# Tuning a nanobody against a DUF1579 protein

The surface this nanobody covers, on a bacterial DUF1579 domain-containing protein, combines strands rich in aromatic side chains with loops carrying acidic residues and glycines. Every structure and binding effect here is computed, not measured.

Target: MLQIASSRAPAPVRTSFAAVALLTLAAGPIAAQPSPLHDPLLDRLIGEWVLEGTIEGAQVTHDVLIDRVLGQHYVRIHEVARERDSTGATAYEAIVFIGWDESSQRYACLWLDSTGGEGISGQAIGYGEASGDSIPLVFHFPDGSPFYNTFLYDRAADTWQWHLDGEVDGQRQPFARVTLSRTR

Starting nanobody: QVQLQESGGGLVAAGGSLRLSCAASGNDISLYTMGWYRQAPGKERELVASISGSGRTNYADSVKGRFTISRDNAKNTVYLAMASLKPEDTAVYYCAAARPGWRTYGTLRESSVDYWGQGTQVTVSS

Modelled complex:
């Protein structure tokens, strides 16, 4: 007879937050694996941030709020530039959702911003997997060319860097280099 | 406010050349994505060419190899060099500017345009 695999539930990666409920006895079976969306790395995004750095060489400062929304099924990023355009409106605003795409086993990122882009289309959705302290996401333009949006966590500083790159003739070209630092 | 002023339009024979200029005033456009749209009679306005703040260009298929977009940020000016002109190129040409953002990297969408010029007529006679 083949061995019966133990269904022991290891401690979930987030048991320290709300595991009040799930106890000793017959409970082993249903300690479901934490969703990749509740990965501790994504929890490091949550909070209020100031984004500073360069976009196409121009110095920028944006306010960023990141929280879990819609039953905590999504991470939402709300980014608002402090700069104003020549009409007096904010120079840039984005509302971004990160969720888990079960069919492809990847994070899916819907990026909507004040440029409008291709609207709500496949080009607004990027995919990627966490790798160490990095979340590299790839988006595609209508012509198939890639755009790279990588979130890099610095554990020592408790900061994030966002590296946004396009591609010209097969070579990555910097679009933005920005750092997120927590507000008080 | 940014004002965009086109010049260089006119009447030209088929096979000829023109150079359009778009001078900006009121704000530095060096980081804006700039572009040229055209609208022929009875047709929708269409993107002809765009150039990003970092110099990446995009062209409509109908003009590739014949038109060249460029920018001179020191003069706050964008150019469209048009060669091998065809009667089908007859249109009003509009300069356009859009704020930078990655979702419009590599092209300029009409819905993202913050500023329009008044337009300049290009007429290509057969």
């Amino acid at each position: 007879m083949l061995q019966i695999a133990s269904s022991r539930a290891p401690a979930p990666v987030r048991t320290s937050f709300a595991a009040v409920a799930l106890l000793t006895l017959a409970a082993g079976p249903i300690a479901a694996q934490p969703s990749p969306l509740h990965d501790p790395l994504l929890d490091r995004l949550i909070g209020e941030w100031v984004l500073e750095g360069t976009i196409e060489g121009a110095q920028v400062t944006h306010d960023v709020l990141i929280d879990r929304v819609l039953g905590q099924h999504y991470v939402r990023i709300h980014e608002v530039a402090r700069e104003r355009d020549s009409t007096g409106a904010t120079a840039y605003e984005a509302i971004v959702f990160i969720g888990w795409d079960e069919s492809s086993q990847r994070y899916a990122c819907l990026w909507l911003d004040s440029t409008g882009g291709e609207g709500i289309s496949g080009q607004a959705i990027g995919y990627g997997e966490a790798s160490g302290d990095s979340i590299p996401l790839v988006f595609h333009f209508p012509d198939g060319s890639p755009f790279y949006n990588t979130f890099l966590y610095d554990r020592a500083a408790d900061t994030w860097q966002w590296h946004l790159d396009g591609e010209v003739d097969g070579q990555r070209q910097p679009f933005a280099r920005v750092t997120l630092s927590r507000t008080r | 406010q940014v004002q965009l002023q086109e010049s260089g339009g006119g009447l030209v024979a088929a096979g000829g050349s023109l150079r359009l200029s778009c001078a900006a005033s009121g704000n530095d456009i060096s980081l804006y994505t700039m572009g040229w749209y055209r609208q022929a009679p009875g047709k929708e306005r269409e993107l002809v060419a765009s150039i990003s703040g970092s110099g990446r260009t995009n062209y409509a298929d109908s003009v590739k190899g014949r038109f060249t977009i460029s920018r001179d940020n020191a003069k706050n000016t964008v150019y469209l060099a048009m060669a091998s002109l065809k009667p089908e190129d007859t249109a009003v040409y509009y300069c356009a500017a859009a704020r930078p953002g990655w979702r419009t990297y590599g092209t300029l969408r009409e819905s993202s345009v913050d500023y329009w010029g008044q337009g300049t007529q290009v007429t290509v006679s057969s």

Numbering is sequential along each chain, not an antibody scheme. In the binder's CDR3 loop, W102 and Y105 sit against the aromatic patch, while R103 hydrogen-bonds to the backbone of target W111 and G119. Each round is compared with the template, the best design so far.

## Round 1: L to Y at position 31, Y to D at 32, S to P at 112

Q: In CDR1, L31 rests against target E56 and A58, and Y32 grazes target S86. CDR3's S112 hydrogen-bonds to target T115's backbone. Would ordering this variant give me a better binder?

A: No, a far worse one is predicted. No reliable pose emerges, so contacts cannot explain the loss.

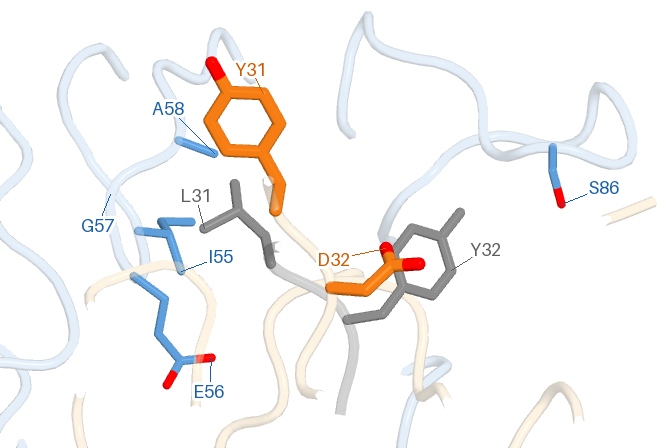
Substitutions L to Y at position 31 and Y to D at 32 near target E56, A58 and S86, with old side chains gray, new ones orange and target residues blue. Here and below, any dashes link polar atoms that lie close in one sampled model; the text follows the consensus of the predictions, so the two can differ.

## Round 2: P to I at position 100, Y to W at 105

Q: In CDR3, P100 skims target Y92 and T115, while Y105 contacts target F141, F147, G166 and F175. Do these substitutions enhance binding?

A: Yes, predicted binding is greatly enhanced, and this becomes the template. I100 reaches target E56 and F175, and W105 keeps the tyrosine's partners while adding target Q173. Both plausibly bury more nonpolar surface, though neither can be credited alone.

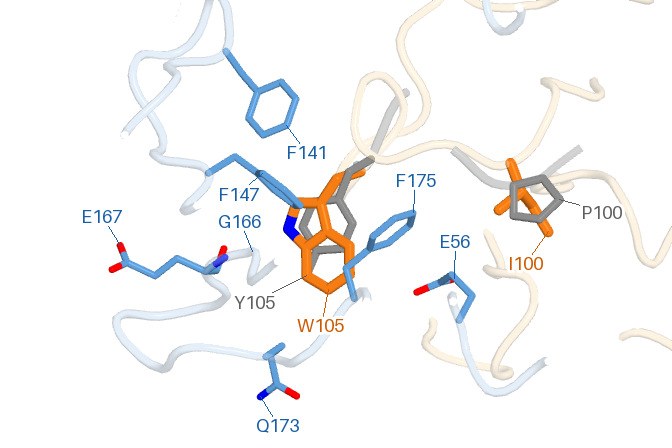
P to I at position 100 and Y to W at 105, with target E56, F141, F147 and F175.

## Round 3: T to V at position 33, I to P at 100

Q: CDR1's T33 has no lasting target contact, while I100 leans on target E56 and F175. Is this pair harmful or helpful to the complex?

A: Very harmful, the prediction says. V33 also finds no partner, and P100 only brushes the target. Losing the packing against target F175 is the likely cost.

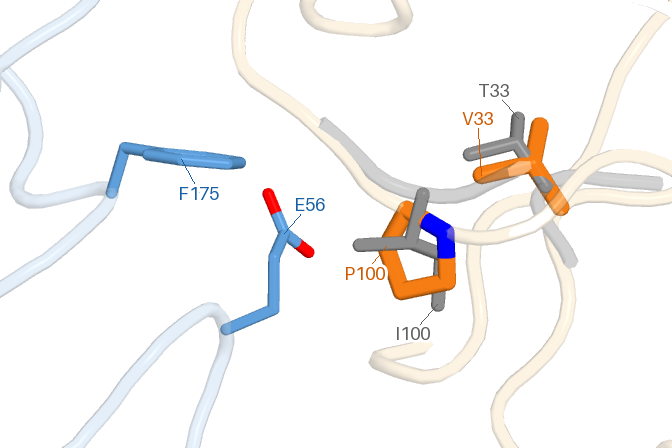
T to V at position 33 and I to P at 100, with target E56 and F175.

## Round 4: G to D at position 53, R to T at 103

Q: The backbone of CDR2's G53 hydrogen-bonds to target E56, and R103 bonds to target W111, G119 and Q123. Would this give me a better binder?

A: No, it is predicted to be much worse, with no dependable pose. Aspartate may repel target E56, and threonine is probably too short to replace arginine's bonds.

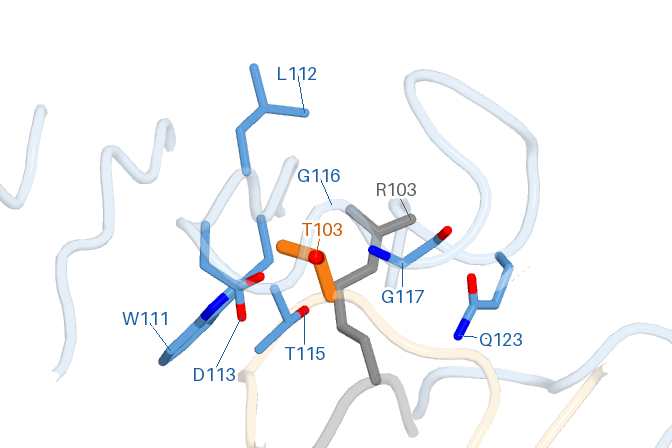
R to T at position 103, laid onto the earlier pose beside target W111, D113 and Q123.

## Round 5: I to Q at position 100, G to I at 101

Q: I100 contacts target E56 and F175, while neighboring G101 grazes target T115 and F175. Does this variant enhance binding?

A: No, computed binding is sharply diminished. I101 gains target Y92 and T115, but Q100 loses target F175. Polar glutamine may suit that aromatic edge poorly, and replacing glycine may strain the loop.

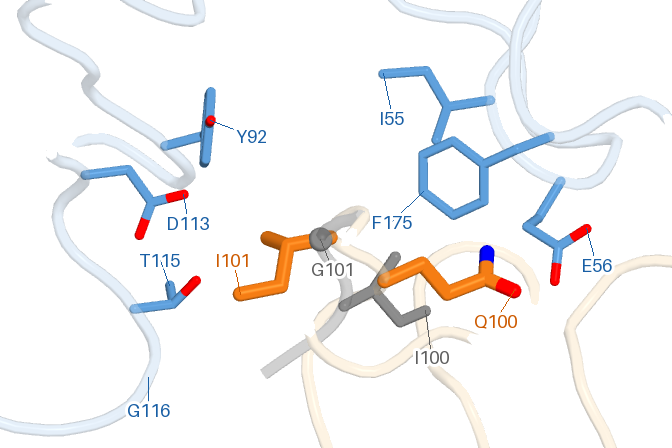
I to Q at position 100 and G to I at 101, with target E56, Y92, T115 and F175.

## Round 6: L to F at position 31, S to D at 112

Q: L31 now rests on target D85, and S112 only skims target G117 and E118. Are these substitutions harmful or helpful?

A: Helpful, by prediction, and both enter the template. F31 keeps target D85 and adds target A91, while D112 merely brushes target G116. The larger ring may fill space better, although it is not tested alone and binder R103 loses some hydrogen bonds.

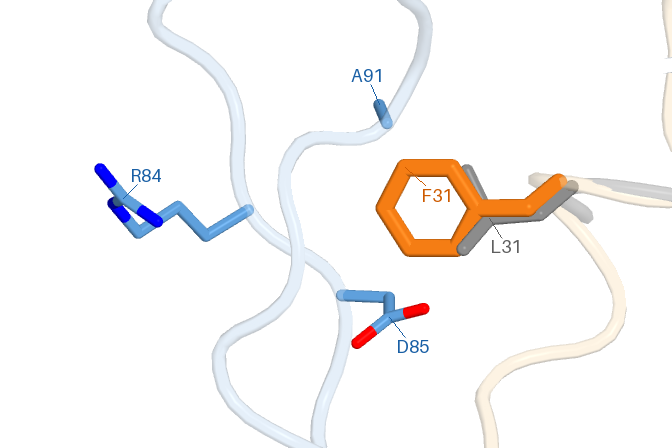
L to F at position 31, with target R84, D85 and A91.

## Round 7: N to L at position 27, T to G at 107

Q: CDR1's N27 hydrogen-bonds to target D85 and S86, while CDR3's T107 has no steady partner. Would ordering this pair give me a better binder?

A: No, a worse one is expected. Neither new residue holds a target contact, and binder F31 slips off target D85 and A91. Lost hydrogen bonds, a floppier CDR3 or both could be responsible.

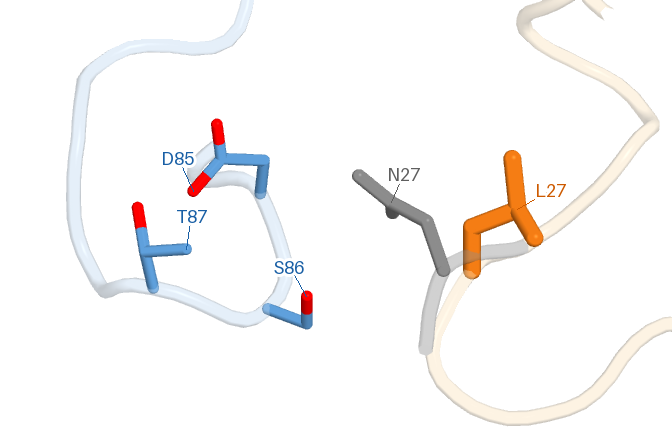
N to L at position 27, with target D85, S86 and T87.

## Round 8: N to H at position 27, W to D at 105

Q: N27 bonds to target D85 and S86, and W105 covers a patch including target F141, F147 and F175. Is binding enhanced?

A: No, predicted binding falls steeply, and the pose is uncertain. Trading a large ring for a charge on a hydrophobic patch is the likeliest cause, though histidine may contribute.

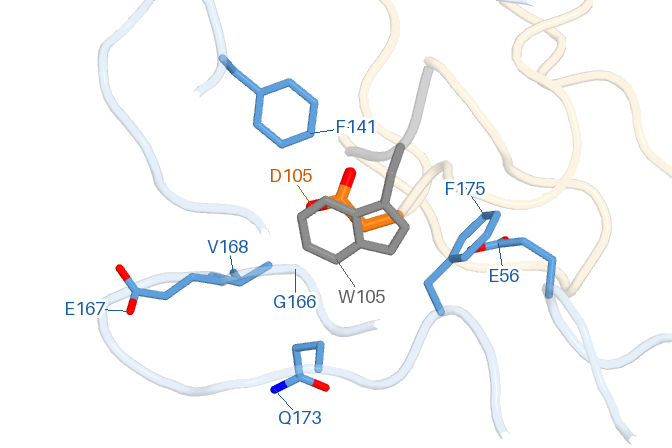
W to D at position 105, laid onto the earlier pose beside target F141, V168 and F175.

## Round 9: T to M at position 104, R to L at 109

Q: In CDR3, T104 grazes target G116, and R109 lies against target F141. Is this pair harmful or helpful?

A: Strongly harmful in the calculation. Without a trustworthy pose, there are no contacts to show why.

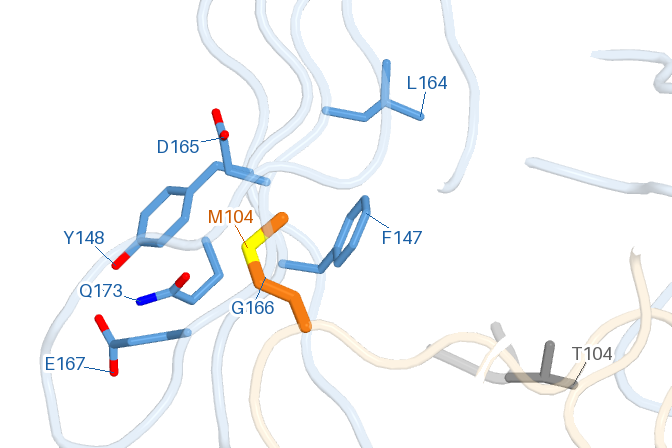
T to M at position 104, laid onto the earlier pose beside target F147, L164 and G166.

## Round 10: G to L at position 26, I to N at 100

Q: CDR1's G26 skims target S86 and T87, while I100 meets target E56 and F175. Would this make a better binder?

A: No, it is predicted to be worse. L26 adds little, N100 loses target F175, and binder N27 gives up its side-chain hydrogen bonds. Again, a polar residue seems a poor replacement for isoleucine.

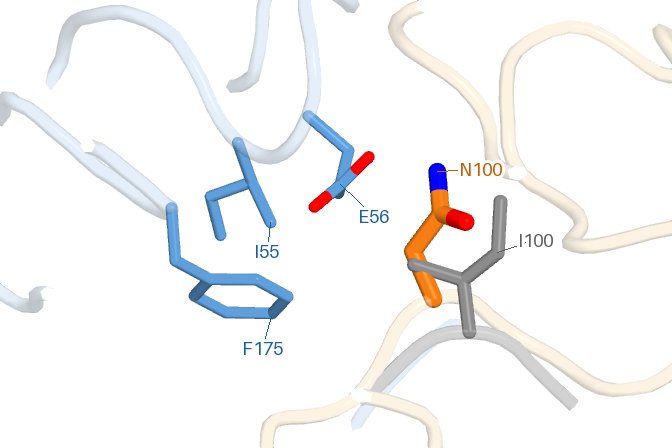
I to N at position 100, with target I55, E56 and F175.

## Round 11: N to L at position 27, T to I at 33, D to W at 112

Q: N27 bonds to target D85 and S86, T33 has no steady partner, and D112 brushes target G116. Do these substitutions enhance binding?

A: Yes, modelled binding is enhanced, and all three join the template. W112 lies against target G117 and hydrogen-bonds to its backbone, while L27 and I33 make little or no contact. Binder Q1 and G26 gain backbone bonds to target S86. Since L27 also appeared in round 7's loss, tryptophan on exposed backbone is a likelier source of the gain, though unproven.

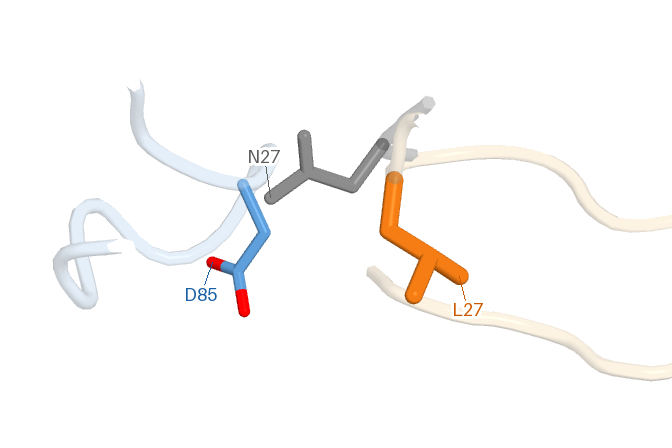
N to L at position 27 beside target D85, with the old binder laid onto the new pose.

## Round 12: F to R at position 31, G to P at 53

Q: F31 now nestles among target A58, V60, E83 and A91, and G53's backbone bonds to target E56. Is this variant harmful or helpful?

A: It is predicted to be very harmful, despite a salt bridge from R31 to target E83. R31 loses target A58, and P53 touches target E56 without bonding. Proline's lack of a backbone NH may be part of the problem.

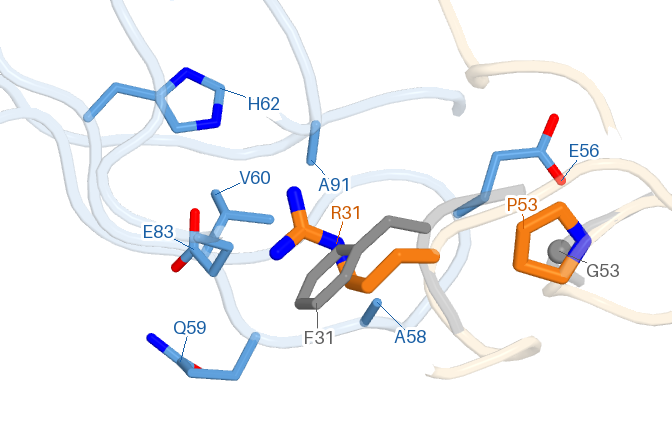
F to R at position 31 and G to P at 53, with target E56, A58, V60 and E83.

## Round 13: F to L at position 31, R to K at 109

Q: F31 contacts target A58, V60, E83 and A91, while R109 forms a salt bridge with target E118. Would ordering this give me a better binder?

A: No, a roughly equivalent one is predicted, so the template stays. L31 retains target E83 and A91, and K109 keeps the salt bridge. Preserving hydrophobicity and charge apparently suffices.

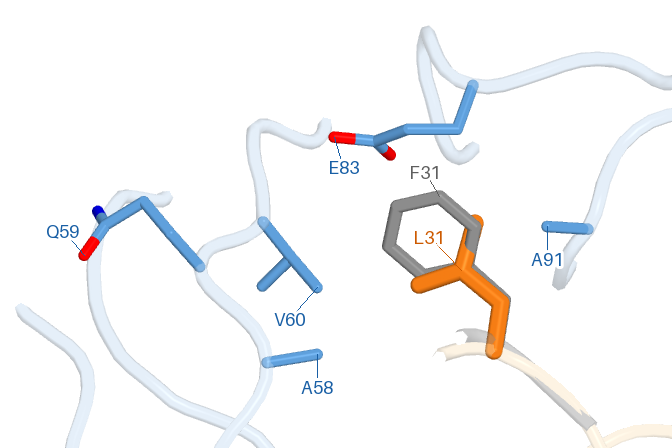
F to L at position 31, with target A58, V60, E83 and A91.

## Round 14: G to N at position 53, W to L at 112

Q: G53 hydrogen-bonds to target E56, and W112 to target G117. Does this pair enhance binding?

A: No, predicted binding is diminished. N53 bonds to target E56's backbone, L112 shifts to target E118, and binder W102 loses target L164 and F175. Leucine cannot supply tryptophan's hydrogen bond, and the disturbed aromatic core may also matter.

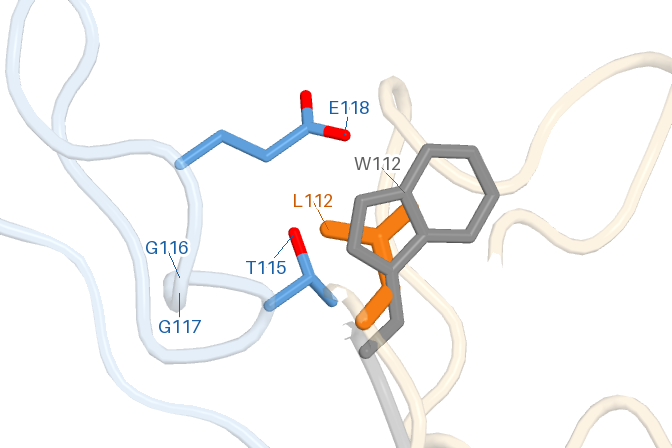
W to L at position 112, with target G116, G117 and E118.

## Round 15: G to K at position 26, I to E at 100, W to Y at 112

Q: G26 bonds to target S86, I100 contacts target E56 and F175, and W112 bonds to target G117. Are these substitutions harmful or helpful?

A: Very harmful, as modelled. K26 keeps a bond to target S86, and Y112 touches target G116 and G117 without bonding. E100 loses target F175 and puts a negative charge beside target E56, so repulsion probably compounds the lost packing.

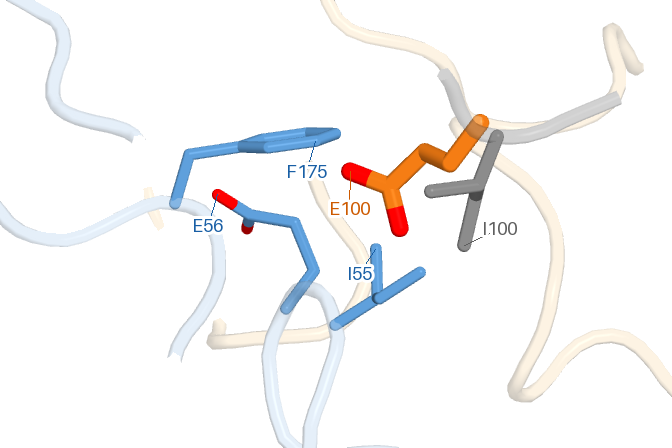
I to E at position 100, with target I55, E56 and F175.

## What this target wants

The best design is round 11's, predicted to bind far better than the start. It carries L27, F31, I33, I100, W105 and W112.

Final nanobody: QVQLQESGGGLVAAGGSLRLSCAASGLDISFYIMGWYRQAPGKERELVASISGSGRTNYADSVKGRFTISRDNAKNTVYLAMASLKPEDTAVYYCAAARIGWRTWGTLRESWVDYWGQGTQVTVSS

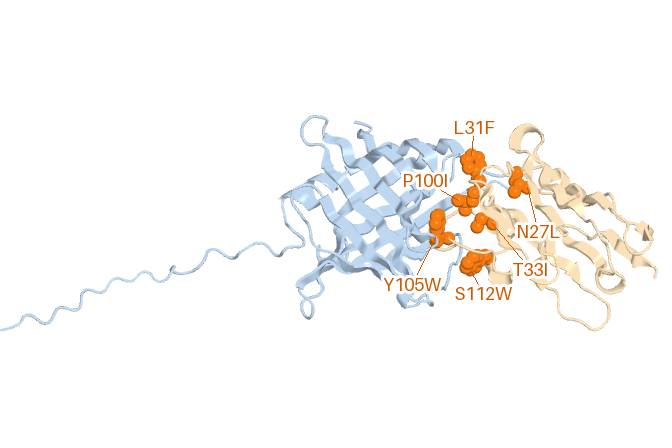
The final complex, with the target pale blue, the binder pale orange and side chains that differ from the start as orange spheres.

The predictions favor a hydrophobic CDR3 core: W102 and W105 on target F141, F147 and F175, with I100 alongside. Around it, they favor R103 bonding to target backbone, a positive charge at position 109 facing target E118, and tryptophan at 112 against target G117. Elsewhere in the binder, they favor phenylalanine or leucine at 31 and glycine at 53, its backbone bonded to target E56.

They disfavor proline or polar residues at 100, acidic side chains near target E56 or the aromatic patch, and shortening R103. Because substitutions always come in groups here, each preference remains an inference.